A surface that mixes oily side chains, charges and exposed backbone poses a chemical problem: a binder must cover the oily patches while finding partners for the polar groups it takes away from water. Here that surface belongs to arsenate reductase from Uliginosibacterium sp., and the binder is a nanobody. All structures and binding effects below are model predictions, not experimental findings.

Target: MAMTTIYGIKNCDTMRKAFSWLDARRQSYTFIDFKKSPPSRQLLEEWLGRASWQQLINSKGTTWRKLPESDKLGLNSESACQLMLAHPSLIKRPILASGKAFVIGFDQAAYLSIFGDEDA

Starting nanobody: EVQLQASGGGFVQPGGSLRLSCAASGYIFDFNIMGWFRQAPGKEREFVSAIFDGKGTATYYADSVKGRFTISRDNSKNTVYLQMNSLRAEDTATYYCAPSNVIVSGGGISFADYWGQGTQVTVSS

Modelled complex:
């Protein structure tokens, strides 16, 4: 059985949708709450090897809007990593890692492919 | 380095059919997702189709090809196929395949940054 980890912030609409989907299908998973367990630098470097920082950072949220403009200028992989370390709320959610699959955001078709059809 | 080899292109009349193949070597089968893109002269590359193969299978199609194209995967041969039926002149393009393990909701499917050689499909009356 593949280990499944879902990352994000507990009180979020897309997180609620993902939890409901997984729970309805009796799927086993570990939830990592960014508020309680901020991602390590090593984890973020791993994620940046798989996806661009533009795909990982939520640039349309309140946390992004409140950042000083100097922090947002000239972003690259390294400076974006530092921003996500300092402000985990910048990271898009949910993030699902299951086996080799890595899903940024909630995507029902992807989840169905990973976990299979439910026979309830 | 991963090598991708797309083949099966050719000349067909409108309404005809072609079957494209994408054979992969190296570590490509560490990826759960394979996809097809196309590029016509003077146009940007566009997404055509993708297949995610896990416990279940998910397929994705651009609206312009839905109902006409079918993507499939044969893991025993490390090969992905694109069956193209009811071909139209606007399907004329070079077709490329690419791998991924990353899906971005609302933003499409993220693919690795190599495309290999493409295969030319020409649909002309």
């Amino acid at each position: 059985m593949a280990m499944t980890t879902i990352y994000g912030i507990k009180n979020c609409d897309t997180m609620r949708k993902a939890f409901s989907w997984l729970d309805a299908r009796r799927q086993s998973y570990t939830f990592i709450d960014f508020k309680k367990s901020p991602p390590s630098r090593q984890l973020l470097e791993e994620w940046l090897g798989r996806a661009s920082w533009q795909q990982l950072i939520n640039s349309k949220g309140t946390t992004w809007r409140k950042l000083p403009e100097s922090d947002k200028l000239g972003l690259n992989s390294e400076s974006a990593c530092q921003l996500m370390l300092a402000h985990p709320s910048l990271i898009k959610r949910p993030i699902l890692a299951s086996g080799k699959a890595f899903v940024i955001g909630f995507d029902q078709a992807a989840y169905l492919s990973i976990f299979g059809d439910e026979d309830a | 380095e991963v090598q991708l080899q797309a083949s099966g292109g050719g000349f067909v009349q409108p309404g005809g059919s072609l079957r494209l193949s994408c054979a992969a070597s190296g570590y490509i089968f560490d990826f759960n997702i394979m996809g097809w893109f196309r590029q016509a002269p003077g146009k940007e590359r566009e997404f055509v189709s993708a297949i995610f193969d896990g416990k279940g299978t998910a397929t994705y199609y651009a609206d312009s090809v839905k109902g006409r194209f079918t993507i499939s995967r044969d893991n025993s041969k490390n090969t992905v196929y694109l069956q193209m039926n009811s071909l139209r002149a606007e399907d004329t393009a070079t077709y490329y395949c690419a791998p991924s393990n990353v899906i971005v909701s609302g933003g499409g499917i993220s693919f690795a940054d190599y495309w290999g050689q493409g295969t030319q499909v020409t649909v002309s009356s």

Each chain is numbered sequentially, without an antibody numbering scheme. Every substitution is in the nanobody, and each mutant is made from and compared with the running best, initially the starting design.

Problem: If I introduce G54T+S110L, does predicted binding go down?

Solution: Yes, it drops. In CDR2, G54 only grazes target S113, while S110 in CDR3 hydrogen-bonds to target Q55. The mutant has no reliable docked position. Leucine cannot make serine's side-chain bond and threonine may crowd the loop, but either substitution could be responsible.

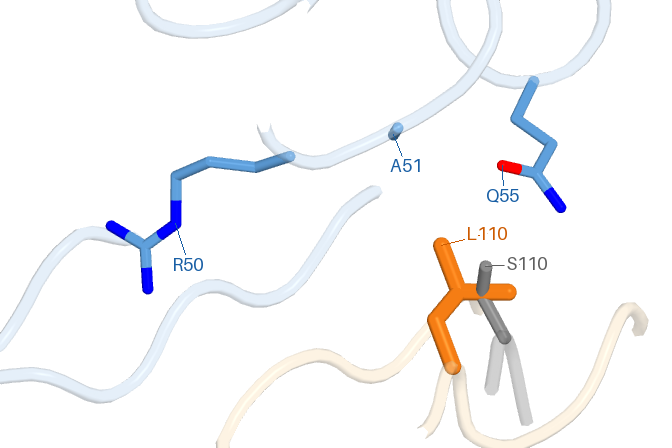
S110L near target R50, A51 and Q55, with the old side chain gray, the new one orange and target residues blue. Here and below, any dashes link polar atoms that lie close in one sampled model; only those that persist from model to model count as bonds in the text.

Problem: Choose one label for the predicted effect of D30W: beneficial, detrimental, or neutral.

Solution: Detrimental. D30 in CDR1 forms a salt bridge with target K100. Tryptophan replaces that negative charge with a large neutral ring, which may explain why the complex is no longer modelled convincingly.

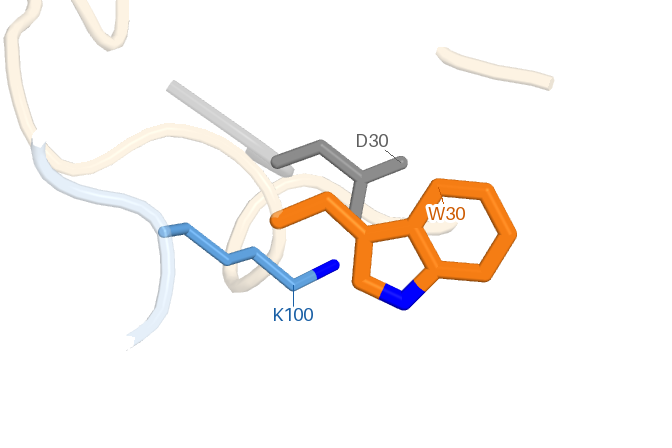
D30W beside target K100.

Problem: Identify the impact of V104N on predicted binding strength.

Solution: It decreases. The nanobody's V104, in CDR3, rests against target Q55 and I104. With asparagine, the binding mode becomes uncertain. A polar amide is probably a poor neighbor for the target's oily isoleucine.

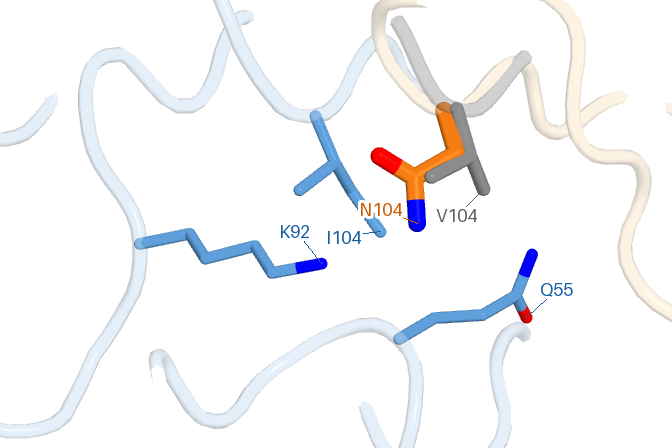
V104N with target Q55, K92 and I104.

Problem: If I introduce G56Y, does predicted binding go down?

Solution: No, it goes up. G56 in CDR2 offers only a backbone hydrogen bond to target S113. Tyrosine keeps a bond to that residue and also lies against target L112, G116 and D117, so the gain plausibly comes from covering more surface. This mutant becomes the running best.

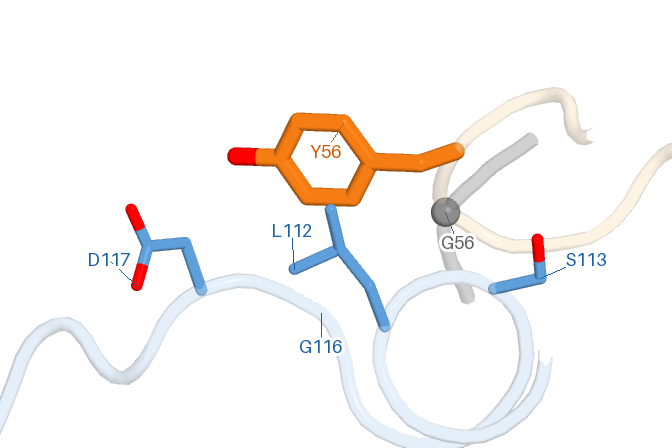
G56Y with target L112, S113, G116 and D117.

Problem: Is Y56G+S100V predicted to be beneficial, detrimental, or neutral?

Solution: Strongly detrimental. The ring touching target L112, G116 and D117 is removed, and the nanobody cannot be placed with confidence. S100 in CDR3 has no lasting target contact. Yet the starting design docks with G56, so valine probably adds harm of its own, perhaps by distorting the loop.

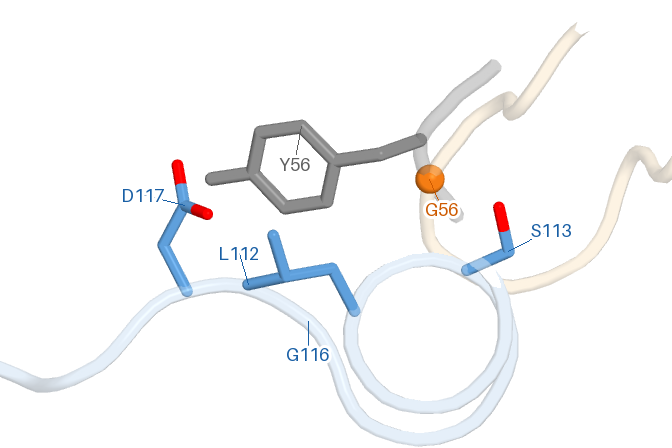
Y56G with target L112, S113, G116 and D117.

Problem: Identify the impact of N101M on predicted binding strength.

Solution: It decreases sharply. N101 in CDR3 leans on target K100 and pairs its backbone with target F102. Methionine could make the same backbone bond in principle, yet no dependable complex emerges. The small polar side chain may help hold the loop in shape.

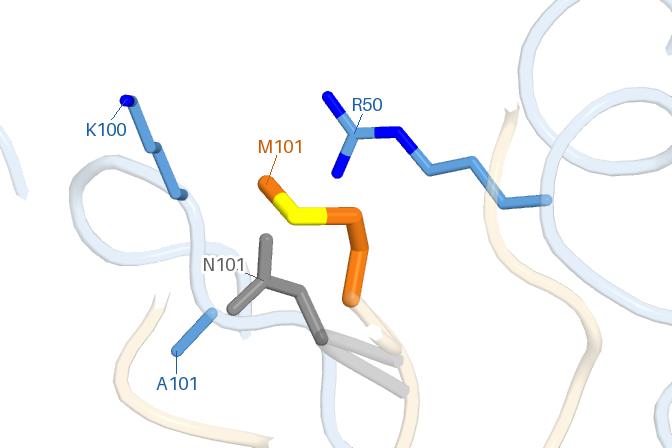
N101M with target R50, K100 and A101.

Problem: If I introduce A58I+S110T, does predicted binding go down?

Solution: Yes, it drops. In CDR2, I58 keeps alanine's contact with target A109 and reaches target S113. In the running best, S110 bonds to the backbone of target R50 and touches target A51, whereas T110 touches and bonds to target Q55. Elsewhere, the nanobody's G54 gains a hydrogen bond to target S113, but its framework Y60 loses one to target D107. The exchange appears unfavorable, though neither substitution can be singled out.

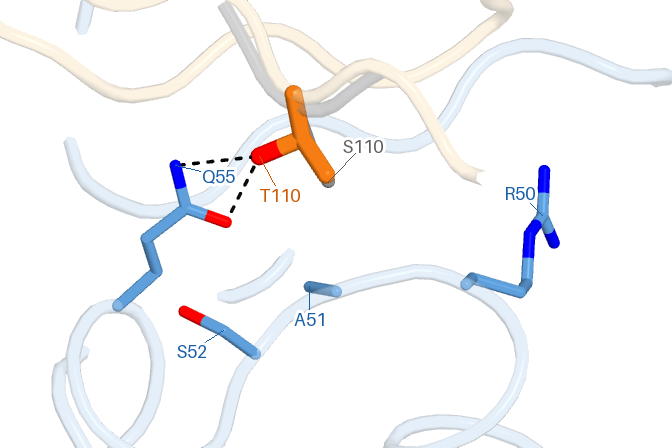
S110T with target R50, A51, S52 and Q55.

Problem: Choose one label for the predicted effect of G54Y: beneficial, detrimental, or neutral.

Solution: Detrimental. Where glycine just brushes target S113, tyrosine touches target A101, S113 and I114 and makes a backbone hydrogen bond to S113. The nanobody's Y56 also gains a backbone-to-backbone bond there. However, its F52 loses target I114, and its K55 loses target F115 and G116. The new ring seems to displace its neighbors, costing more than it adds.

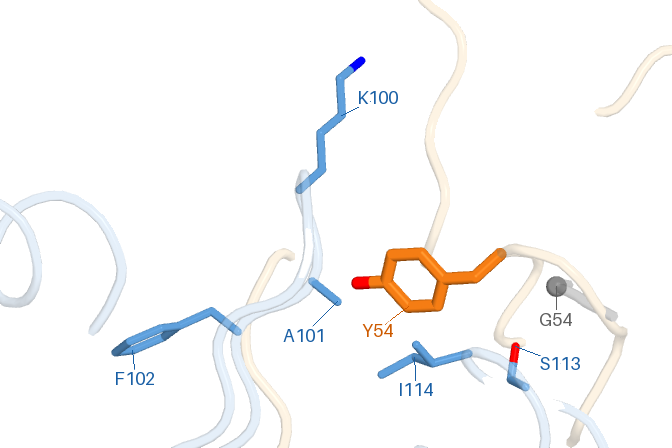
G54Y with target K100, A101, F102, S113 and I114.

Problem: Identify the impact of V102Q on predicted binding strength.

Solution: It decreases steeply. V102 in CDR3 nestles against target R50 and F102, and glutamine leaves the docking unresolved. A compact, nonpolar side chain likely suits the target's aromatic ring better than a longer, polar one.

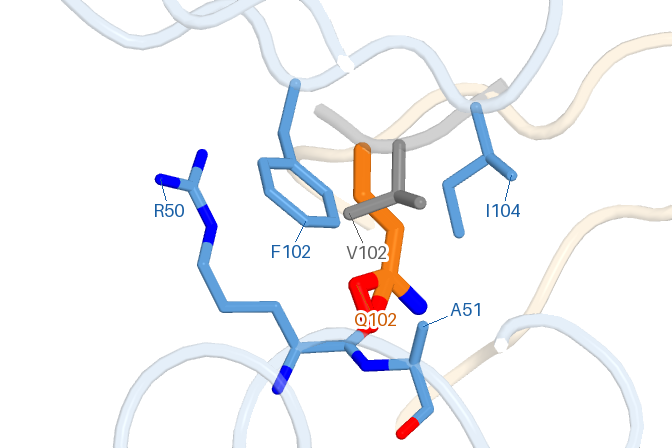
V102Q with target R50, A51, F102 and I104.

Problem: If I introduce A58Y, does predicted binding go down?

Solution: Yes, it drops a long way. The nanobody's A58 sits against target A109 on a helix, and tyrosine yields no trustworthy arrangement. Space is probably limited: isoleucine still allows docking in the earlier, poorer double mutant, but a ring may be too large.

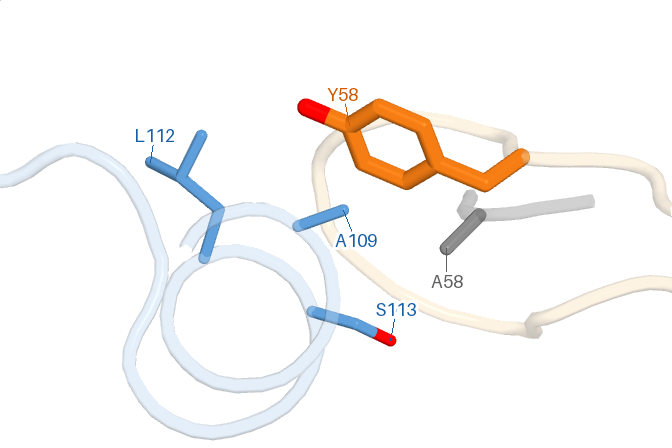
A58Y with target A109, L112 and S113.

Problem: Is F52E predicted to be beneficial, detrimental, or neutral?

Solution: Strongly detrimental. F52 in CDR2 covers target A110, S113 and I114, a largely nonpolar helical patch. With glutamate, the model finds no convincing fit, probably because the ring's contacts disappear and a charge would be buried without a partner.

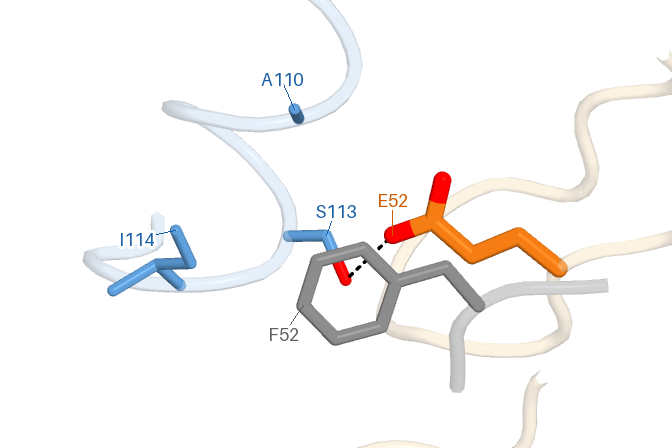
F52E with target A110, S113 and I114.

Problem: Identify the impact of F111G on predicted binding strength.

Solution: It increases. Neither phenylalanine nor glycine at this CDR3 position touches the target consistently, so the contacts do not explain the gain. The loop may simply adopt its bound shape more easily. This mutant becomes the running best.

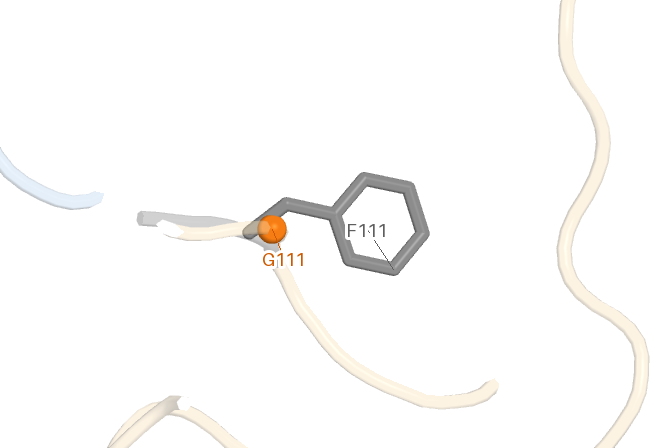
F111G, with no target residue close enough to be drawn.

Problem: If I introduce I103L+S105H, does predicted binding go down?

Solution: No, it goes up. Both CDR3 positions keep their backbone pairing with the target strand, 103 with F102 and I104, and 105 with I104. Leucine still touches target A110 and trades target V103 for D107. Histidine gives up serine's bond to the backbone of target F106, but lies along target G105, F106 and D107 and hydrogen-bonds to the aspartate. Engaging D107 may explain the gain, though the credit cannot be divided. The pair joins the running best.

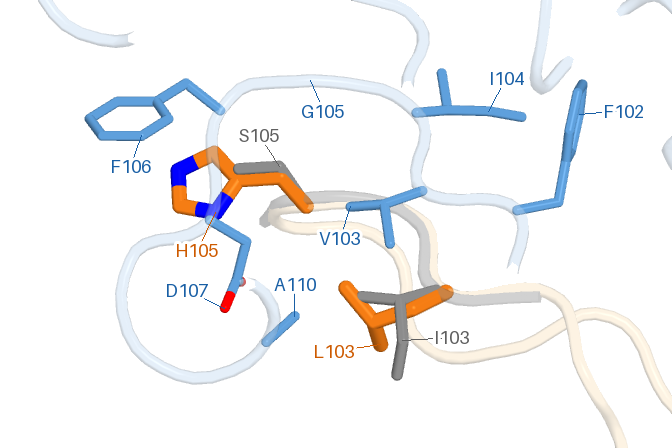
I103L+S105H with target F102, V103, I104, G105, F106, D107 and A110.

Problem: Choose one label for the predicted effect of Y56H: beneficial, detrimental, or neutral.

Solution: Neutral. Histidine retains the contacts with target L112 and G116 and the bond to target S113, losing target D117. The nanobody's S110 meanwhile gains a hydrogen bond to target Q55. A smaller ring appears to serve about as well, and the running best keeps tyrosine.

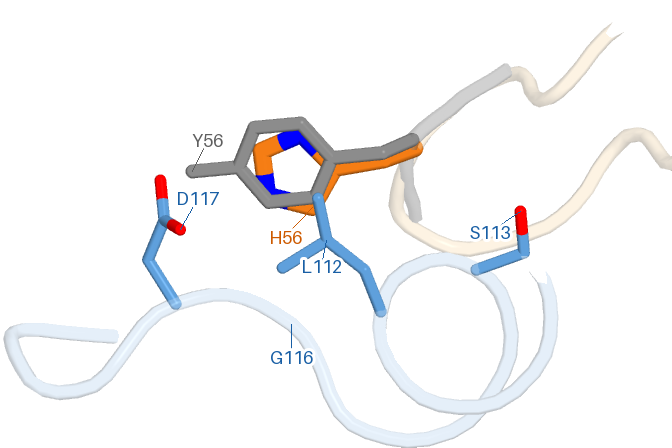
Y56H with target L112, S113, G116 and D117.

Problem: Identify the impact of N101L on predicted binding strength.

Solution: It decreases greatly. Asparagine adjoins target K100 and pairs its backbone with target F102, but leucine, like methionine, gives no credible complex. Both results suggest that larger, oily side chains are poorly suited here.

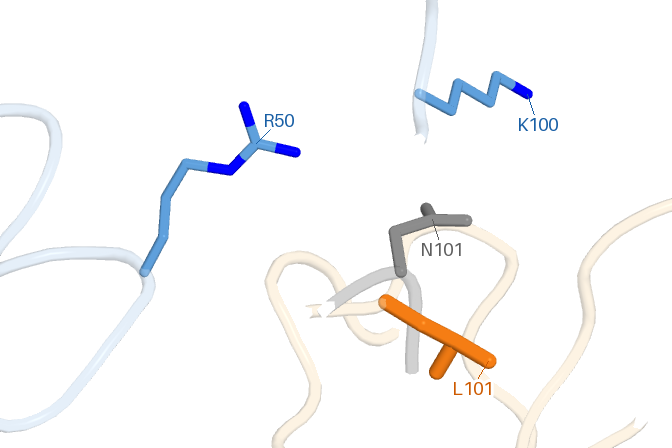
N101L with target R50 and K100.

The overall best carries G56Y+I103L+S105H+F111G. It has a confidently modelled interface and is predicted to bind far better than the starting design.

Final nanobody: EVQLQASGGGFVQPGGSLRLSCAASGYIFDFNIMGWFRQAPGKEREFVSAIFDGKYTATYYADSVKGRFTISRDNSKNTVYLQMNSLRAEDTATYYCAPSNVLVHGGGISGADYWGQGTQVTVSS

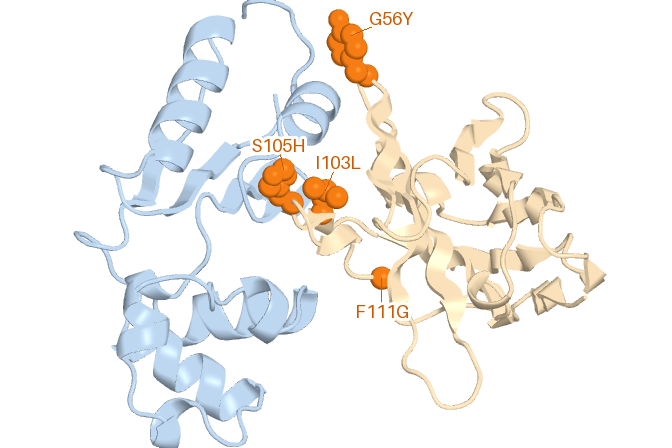
The final complex, with the target pale blue, the nanobody pale orange and side chains that differ from the start as orange spheres.

The predictions favor a CDR3 that pairs its backbone with the target strand at F102 and I104. Along that loop, they favor asparagine at 101 and compact, nonpolar valines at 102 and 104. They also favor leucine at 103 together with histidine at 105, both reaching target D107, and glycine over phenylalanine at 111.

Against the target helix from A109 to F115 and the loop beyond it, the predictions favor phenylalanine at nanobody position 52, a tyrosine or histidine ring at 56, and small residues at 54 and 58. In CDR1, they favor keeping D30 opposite target K100. They disfavor putting polar groups in place of the nonpolar contacts at 52, 102 and 104, oily side chains at 101, and added bulk that crowds out existing contacts.